# An antibody Fv against Acidianus ubiquitin

The surface that the binder covered on Acidianus ubiquitin ran from a nonpolar stretch of β-sheet to a neighbouring loop and short helix, and out along the C-terminal tail. All structures and binding outcomes here were computed by a predictive model, and none was measured.

Target: MTKVILLGPLSQTFGFKEKEIQANTLFDIINAVDSGKHILIDGEKIRSGFIILIDGIDSRLYSNANIKQDSVISIIPVNHGG

Starting Fv: VH: EVQLVESGGGLVQPGGSLRLSCAASGFYTDYIVEHWVRQAPGKGLEWVASISTEDGSTSYADSVKGRFTISADTSKNTAYLQMNSLRAEDTAVYYCARSLVGGPYTPSPFQYWGQGTLVTVSS VL: DIQMTQSPSSLSASVGDRVTITCRASQSIGNYLAWYQQKPGKAPKLLIYSKDNLMSGVPSRFSGSRSGTDFTLTISSLQPEDFATYYCQQAPGKSKPLTFGQGTKVEIK

Structure prediction before any mutation:
């Protein structure tokens, strides 16, 4: 079971701060949190405007092939690109 | 992709002052901690200071308390290290580094590093 | 304050050797230990986080482990590009001093 933590205003948007998700890939985990709201997901890809952490590491620096069952995923809204 | 670039290093006399900058490109969020880490010639890594962008809280190594001040300008995605009352033992390469905070009890390793800027304190 | 004691301070080994570096914390830090590799003239690079997780692009010959407050970095078959200094670090989050080990210089014979 992978734990998902929503930071900032995302917890109010989705109605929870933390949730356990059973899924094998980062996309499937984020898609389950999104629940068809199209806030985090656009078609078959994760929207820009968020930083996704896998055990504290920016997912863009991390191969997501093997997310562990006890991994913690954090979703952070960005304020602006730099 | 995030890139960190330090600037402001140079030669300064004991008792002098210097201000280092760490300009970041890429994303910005309130869940960043900015760090300065120094390395004296031939020596190991020494953490110097940190600032959280979430609440502005700061921490310092005992060796620099009262002399160094870390700050951040979130509108410029830039951190600063103001170094006053410099001593010969402050001579080092100064790296900026960044960690991200994903919630309570999550690991926050230094996953982004700059190239370093050399500070030399000598007569 | 938490002290990180790293050993050995230096070692020499041949290509193909198994190399082990140890980092001991003065009190419990859970799994919040990171390993960094630093090559001469370069910034440190995060190698392993949360004791045993490899960063993307790190070869599988690198591994990390924990036994209590003792943490180990292992290189199973040393390669010429592994000549570097390795540092452990307690990564406890904001507001506490973030302590590095003293470093281990790995030299290739």
């Amino acid at each position: 079971m992978t734990k998902v933590i929503l930071l900032g205003p995302l917890s109010q948007t989705f109605g929870f701060k933390e949730k356990e998700i059973q899924a094998n890939t980062l996309f499937d985990i984020i898609n389950a949190v999104d629940s068809g709201k199209h806030i985090l997901i656009d078609g078959e890809k994760i929207r820009s405007g968020f930083i996704i952490l896998i055990d504290g590491i920016d997912s863009r620096l991390y191969s997501n092939a093997n997310i562990k069952q006890d991994s913690v995923i954090s979703i952070i809204p960005v304020n602006h690109g730099g | 992709e995030v890139q960190l670039v330090e600037s402001g290093g140079g030669l300064v006399q004991p008792g002098g002052s210097l201000r280092l900058s760490c300009a970041a490109s890429g994303f910005y969020t309130d869940y960043i901690v900015e760090h300065w880490v120094r390395q004296a010639p031939g020596k190991g890594l020494e953490w110097v200071a940190s600032i959280s962008t979430e609440d502005g809280s700061t921490s310092y190594a005992d060796s620099v308390k009262g002399r160094f001040t870390i700050s951040a300008d979130t509108s410029k995605n830039t951190a600063y290290l103001q170094m006053n009352s410099l001593r010969a033992e402050d001579t080092a390469v100064y790296y900026c580094a960044r960690s991200l905070v994903g919630g309570p009890y999550t690991p926050s390793p230094f996953q982004y590093w700059g190239q370093g800027t050399l500070v030399t304190v000598s007569s | 304050d938490i002290q990180m004691t790293q050993s050995p301070s230096s070692l020499s080994a041949s290509v193909g050797d198994r190399v082990t570096i140890t980092c001991r914390a003065s009190q419990s830090i859970g799994n919040y230990l990171a390993w960094y590799q630093q090559k001469p003239g370069k910034a440190p690079k995060l190698l392993i986080y949360s004791k045993d997780n490899l960063m993307s692009g790190v070869p599988s010959r690198f591994s990390g482990s924990r036994s209590g407050t003792d943490f180990t970095l292992t290189i199973s078959s040393l390669q010429p590009e592994d000549f570097a200094t390795y540092y452990c670090q307690q990564a406890p989050g904001k507001s506490k001093p973030l302590t590095f080990g003293q470093g281990t210089k790995v030299e290739i014979k």

Binder residues are marked HC (heavy chain) or LC (light chain), unmarked residues are the target's, and numbering is sequential along each chain. Each candidate was made from, and compared with, the template: the best design up to that point.

## HC Tyr112→Ser/LC Asn53→Lys

The HC Tyr112→Ser/LC Asn53→Lys mutant was predicted to bind about as well as the template, which stayed. In CDR-H3, HC Ser112 gave up the tyrosine's hydrogen bond to Asp58 and its contact with Leu61. In CDR-L2, LC Lys53 lay against Asp55 but put a positive charge beside Lys68, the asparagine's former partner. The contacts did not explain why these losses cost so little.

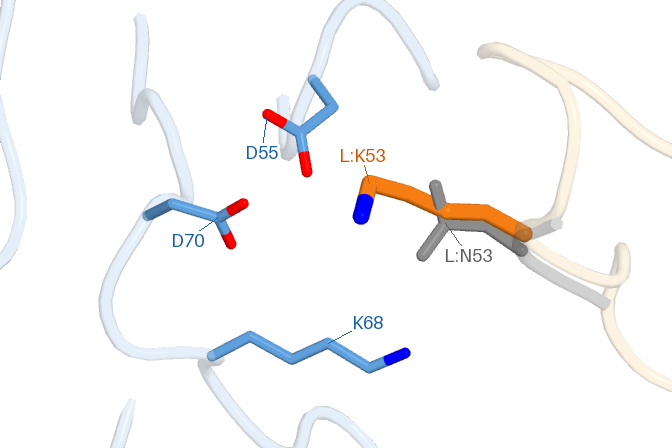
LC Asn53→Lys is shown near Asp55, Lys68 and Asp70, with the old side chain gray, the new one orange and target residues blue. Here and below, any dashes link polar atoms that lie close in one sampled model; the text counts only contacts that most of the models share.

## HC Gln111→Tyr/LC Met55→Glu

The short version for HC Gln111→Tyr/LC Met55→Glu was much worse predicted binding, with no reliable placement on the target. HC Gln111 had hydrogen-bonded to the backbone of Gly56 and Asp58, and both original residues had rested on Ile57 and Leu61. Losing the amide or putting a charge against nonpolar side chains could each have been responsible.

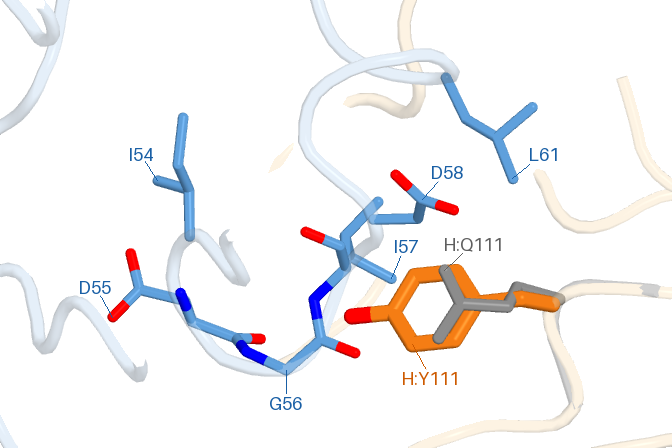
HC Gln111→Tyr is laid onto the earlier design's pose, near Gly56, Ile57, Asp58 and Leu61.

## HC Asp30→Ala/HC Gly103→Leu/HC Pro109→Gly

Per the model, binding after HC Asp30→Ala/HC Gly103→Leu/HC Pro109→Gly moved sharply downward, and the docking was uncertain. The original residues had, respectively, hydrogen-bonded to Asn79, grazed Leu7 and lain against Ile57. Moving a glycine and removing a proline may have reshaped CDR-H3.

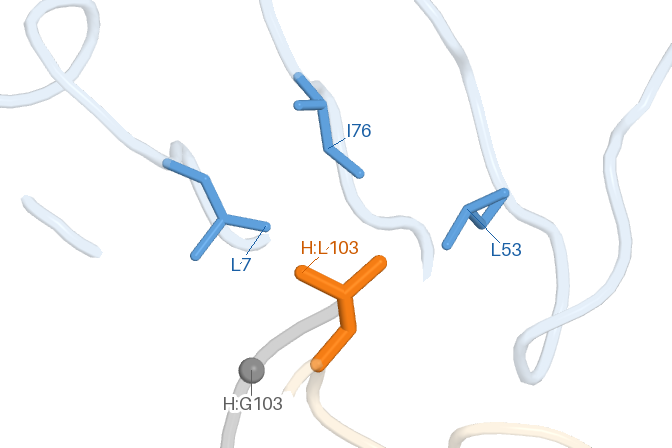
HC Gly103→Leu is shown with Leu7, Leu53 and Ile76.

## HC Asp30→Asn

When HC Asp30→Asn was introduced alone, predicted binding weakened. This CDR-H1 residue traded its hydrogen bond to Asn79 for bonds to the backbone of Pro77 and Asn79, and met Val78. However, HC Phe27 left Ile51 and Arg60, and HC Tyr28 shifted, losing its backbone pairing with Asn79. The loop's rearrangement probably outweighed the local gains.

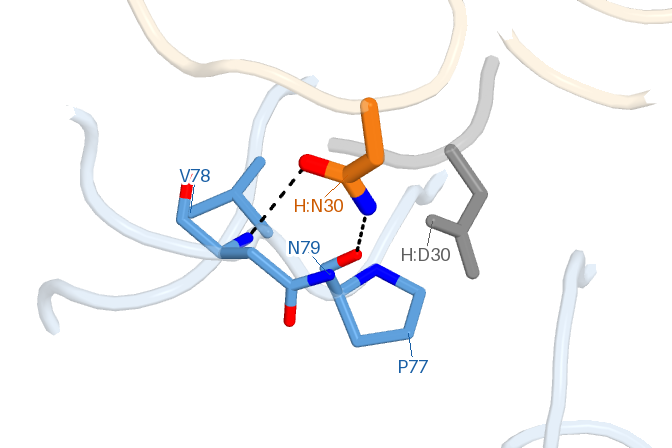
HC Asp30→Asn is shown with Pro77, Val78 and Asn79.

## HC Tyr28→Thr/HC Tyr31→Asp/LC Asn53→Ser

The binder was modified through HC Tyr28→Thr/HC Tyr31→Asp/LC Asn53→Ser, and its predicted affinity fell. HC Thr28 kept only the backbone pairing with Asn79, and LC Ser53 preserved the bond to Lys68. HC Asp31 still touched Ile76 but lost Leu7 and the hydrogen bond to the Gly8 backbone. A short, charged side chain plausibly covered this nonpolar patch poorly.

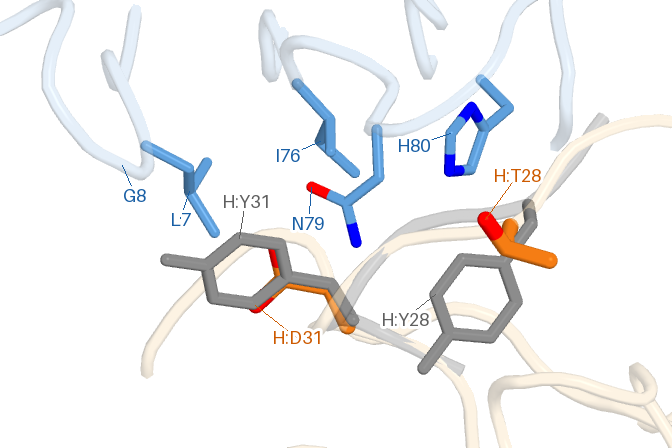
HC Tyr28→Thr and HC Tyr31→Asp are shown with Leu7, Gly8, Ile76 and Asn79.

## LC Met55→Leu

Introducing LC Met55→Leu raised predicted affinity, and this candidate became the template. The leucine kept Leu61 and let go of Ile57, while HC Ser108 gained a hydrogen bond to the Gly56 backbone. A less flexible, still nonpolar side chain may have seated the neighbouring loops better.

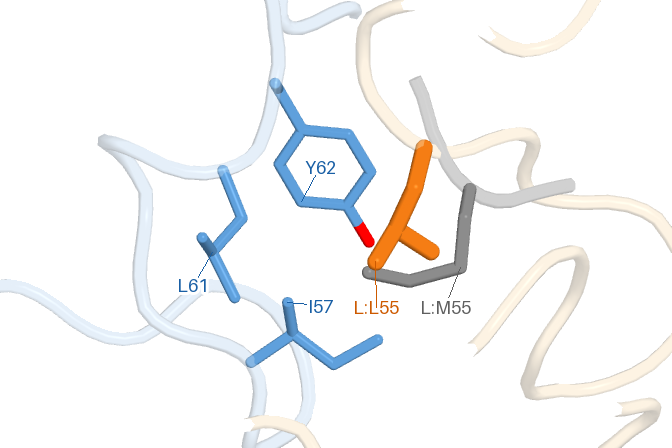
LC Met55→Leu is shown with Ile57, Leu61 and Tyr62.

## LC Leu54→Gly

The LC Leu54→Gly mutant was expected to bind more tightly than the template and replaced it. The leucine had only brushed Tyr62, whereas the glycine's backbone hydrogen-bonded to Ser63 and Asn64, and LC Leu55 gained Tyr62. Removing the side chain probably let CDR-L2 fit the target loop main chain to main chain.

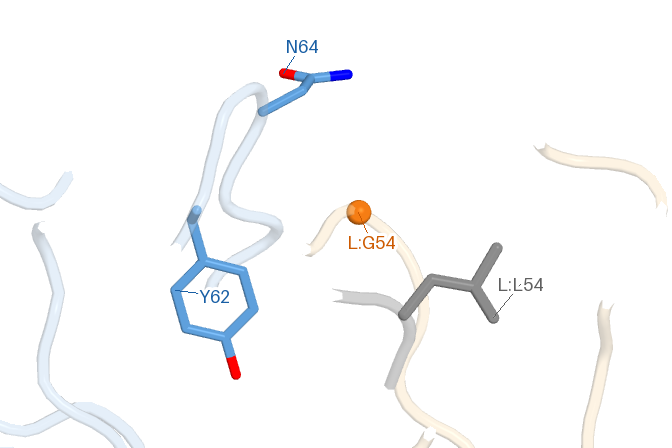
LC Leu54→Gly is shown with Tyr62 and Asn64.

## HC Glu54→Pro/LC Asn53→Ser/LC Gly54→Leu

For HC Glu54→Pro/LC Asn53→Ser/LC Gly54→Leu, the short version was likely worse binding. HC position 54, in CDR-H2, made no lasting contact either way, and LC Ser53 picked up Tyr62. The restored LC Leu54 held Ser63 but lost Asn64, consistent with a preference for glycine there.

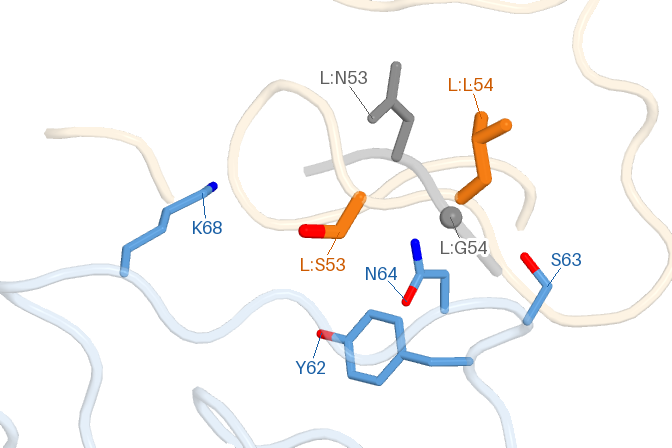
LC Gly54→Leu and LC Asn53→Ser are shown with Tyr62, Ser63, Asn64 and Lys68.

## HC Leu100→Asn/HC Pro109→Ala/LC Gly30→Leu

Modelled binding after HC Leu100→Asn/HC Pro109→Ala/LC Gly30→Leu moved downward. In CDR-H3, HC Asn100 set a polar amide against Leu53 where a leucine had been, and HC Ala109 scarcely reached Ile57. LC position 30, in CDR-L1, stayed off the target, while LC Gly54 lost Asn64. Thinner nonpolar contact was a plausible cause.

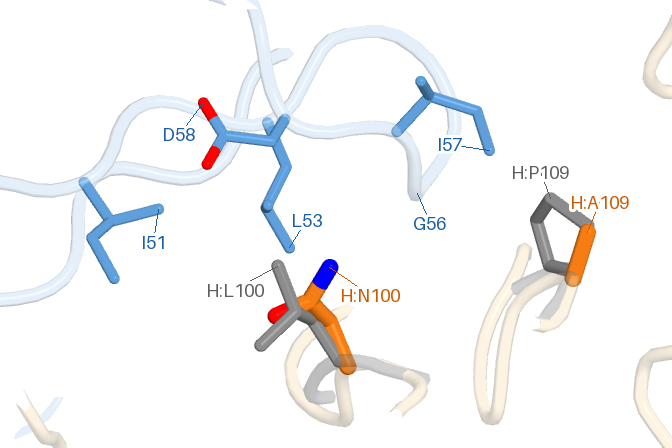
HC Leu100→Asn and HC Pro109→Ala are shown with Ile51, Leu53, Gly56 and Ile57.

## HC Tyr31→Arg/HC Thr106→Val

With HC Tyr31→Arg/HC Thr106→Val introduced, predicted binding improved, and both edits were carried forward. HC Arg31 lost the bond to Gly8 but, unlike aspartate, still covered both Leu7 and Ile76, probably with its long aliphatic stem. In CDR-H3, HC Val106 traded threonine's contact with Val72 for glancing ones around Ile5, Asp55, Gly56 and Val72. The contacts offered no clear reason for the gain.

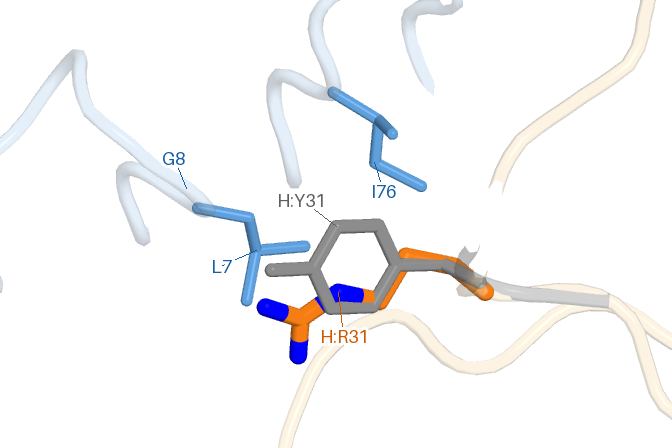
HC Tyr31→Arg is shown with Leu7, Gly8 and Ile76.

## HC Tyr28→Trp/HC Gly102→Val

The next change was HC Tyr28→Trp/HC Gly102→Val, and computed affinity fell steeply. HC Trp28 lost the backbone pairing with Asn79 and merely skimmed the tail. HC Val102 reached Leu7 but gave up the glycine's backbone hydrogen bond to Ser74. Added bulk seemed to have displaced main-chain bonds at both sites.

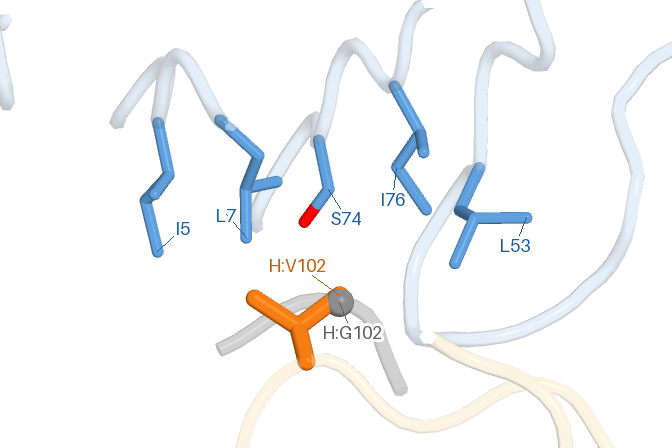
HC Gly102→Val is shown with Ile5, Leu7, Leu53, Ser74 and Ile76.

## HC Gly26→Gln/HC Pro109→Trp

Introducing HC Gly26→Gln/HC Pro109→Trp left predicted affinity about level, so the template stood. HC position 26 stayed only loosely near the tail. HC Trp109 kept Ile57, added Gly56 and hydrogen-bonded to the Asp55 backbone. Losses elsewhere, including HC Tyr112 against Leu61 and the LC Gly54 backbone pairing with Ser63, may have cancelled those gains.

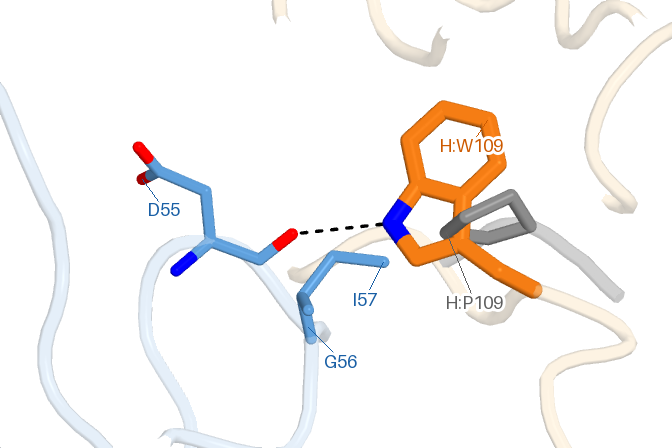
HC Pro109→Trp is shown with Asp55, Gly56 and Ile57.

## HC Tyr28→Glu/HC Asp30→Asn/HC Leu100→Gly

The HC Tyr28→Glu/HC Asp30→Asn/HC Leu100→Gly mutant was predicted to bind far less tightly than the template. HC Glu28 retained the Asn79 pairing and added Val78, and HC position 30 remained marginal. HC Gly100 largely uncovered Leu53, while HC Phe27 left Ile51 and HC Thr29 left Ile76. Exposing so much of the sheet was a likely cost.

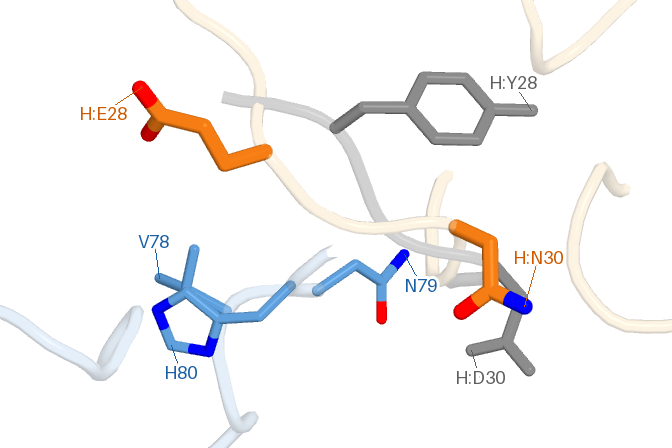
HC Tyr28→Glu and HC Asp30→Asn are shown with Val78, Asn79 and His80.

## HC Asp30→Asn, on the later template

The short version for HC Asp30→Asn this time was likely no change, and the edit was not kept. By now the aspartate only grazed Asn79, and the asparagine made no stable contact. The earlier loop rearrangement did not recur, suggesting that this edit's effect depended on its surroundings.

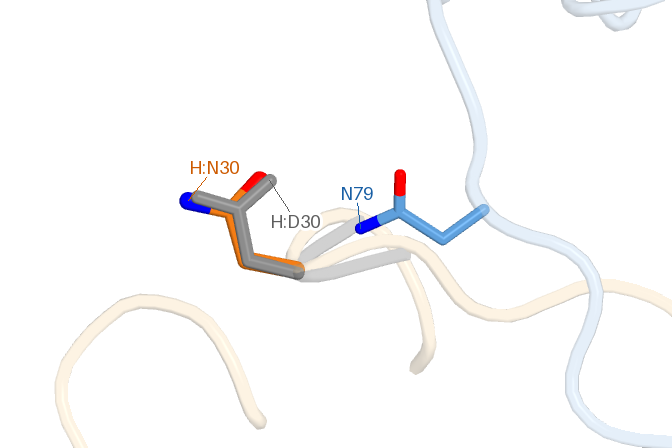
HC Asp30→Asn is shown with Asn79.

## HC Tyr28→Thr/HC Leu100→Asn/LC Gly54→Leu

Per the model, binding after HC Tyr28→Thr/HC Leu100→Asn/LC Gly54→Leu moved far downward. HC Thr28 lost the Asn79 pairing, LC Leu54 again lost Asn64, and CDR-H1 contacts with Ile51 and Ile76 loosened. HC Asn100 stayed on Leu53 and bonded to the Gly56 backbone, but HC Gln111 lost its own bond there. New CDR-L1 bonds to Asp70 apparently could not compensate.

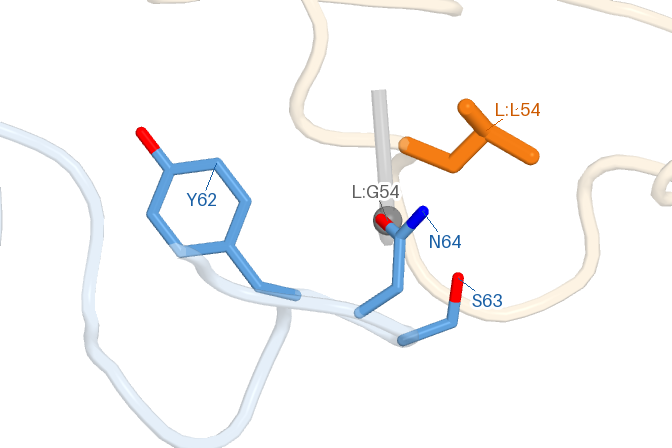
LC Gly54→Leu is shown with Tyr62, Ser63 and Asn64.

## HC Arg31→Tyr/HC Leu100→Tyr/LC Tyr49→Phe

When HC Arg31→Tyr/HC Leu100→Tyr/LC Tyr49→Phe was introduced, predicted binding improved, making this the template. HC Tyr31 recovered the Gly8 bond while covering Leu7 and Ile76. HC Tyr100 spanned Ile51 as well as Leu53, and the framework residue LC Phe49 stayed against Ile57. Elsewhere, LC Lys51 formed a salt bridge with Asp55, and HC Thr29 and HC Ser108 regained bonds to the Pro77 and Gly56 backbones. Broader aromatic cover plausibly helped, though no edit was isolated.

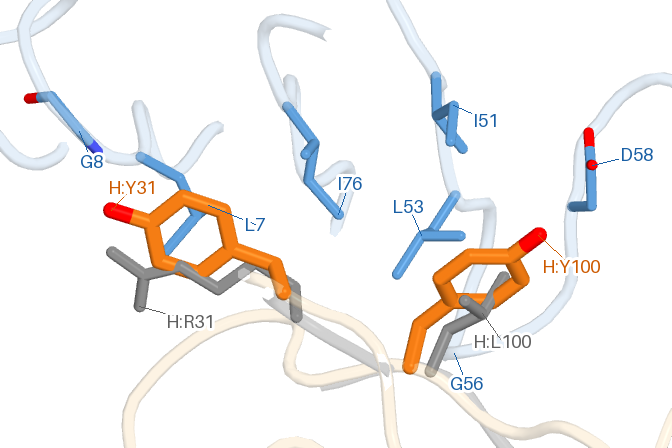
HC Arg31→Tyr and HC Leu100→Tyr are shown with Leu7, Gly8, Ile51, Leu53 and Ile76.

## LC Lys51→Ala

The binder was altered through LC Lys51→Ala, and its predicted affinity dropped. Alanine lost the Asp55 salt bridge and the contact with Lys68, while HC Ser108 left Gly56 and LC Gly54 lost its backbone pairing with Ser63. The lysine had probably helped hold both loops in position.

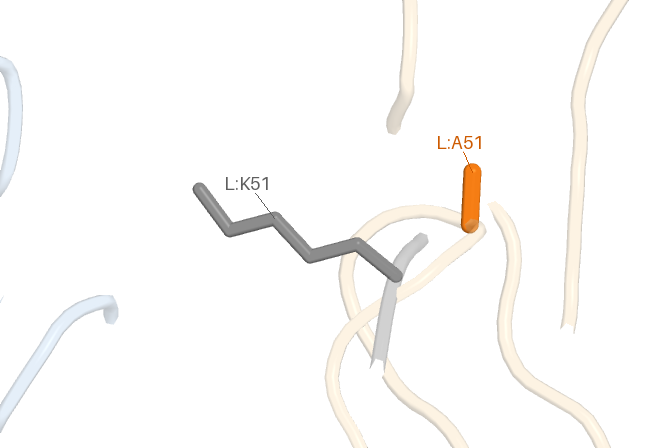
LC Lys51→Ala is shown with the old binder laid onto the new pose and no target residue close enough to draw.

## The final design

The best design carried HC Leu100→Tyr/HC Thr106→Val/LC Tyr49→Phe/LC Leu54→Gly/LC Met55→Leu, with HC position 31 back at tyrosine. It was predicted to bind far better than the start, with a confidently modelled interface.

Final Fv: VH: EVQLVESGGGLVQPGGSLRLSCAASGFYTDYIVEHWVRQAPGKGLEWVASISTEDGSTSYADSVKGRFTISADTSKNTAYLQMNSLRAEDTAVYYCARSYVGGPYVPSPFQYWGQGTLVTVSS VL: DIQMTQSPSSLSASVGDRVTITCRASQSIGNYLAWYQQKPGKAPKLLIFSKDNGLSGVPSRFSGSRSGTDFTLTISSLQPEDFATYYCQQAPGKSKPLTFGQGTKVEIK

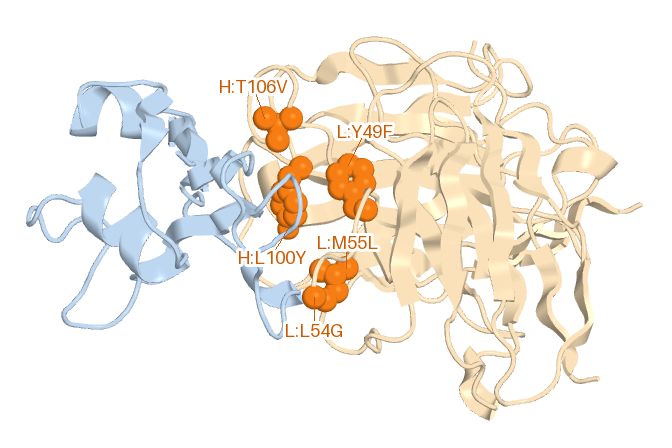
The whole final complex is shown with the target pale blue, the binder pale orange and side chains that differ from the start as orange spheres.

## What the predictions favored

On the sheet, the predictions favored broad cover: HC Tyr100 over Ile51 and Leu53, and tyrosine or arginine at HC position 31 over Leu7 and Ile76. Around Ile57 and Leu61, they favored nonpolar residues, namely LC Leu55, LC Phe49 and HC Pro109 (where tryptophan was tolerated), beside the hydrogen-bonding HC Gln111. Asp55 suited a positive partner, LC Lys51.

Main-chain bonds held the rest: LC Gly54 to Ser63 and Asn64, HC Gly102 to Ser74, and HC Tyr28 to Asn79. Single edits directly supported LC Gly54, LC Leu55 and LC Lys51, while the other preferences rested on combined edits and contacts.

On that evidence, the changes to avoid were bulk at those glycines, replacement of HC Tyr28, small or short polar residues at HC positions 31, 100 and 109, and a charge at LC position 55. New local contacts were seldom favored when they came with the loss of established ones nearby.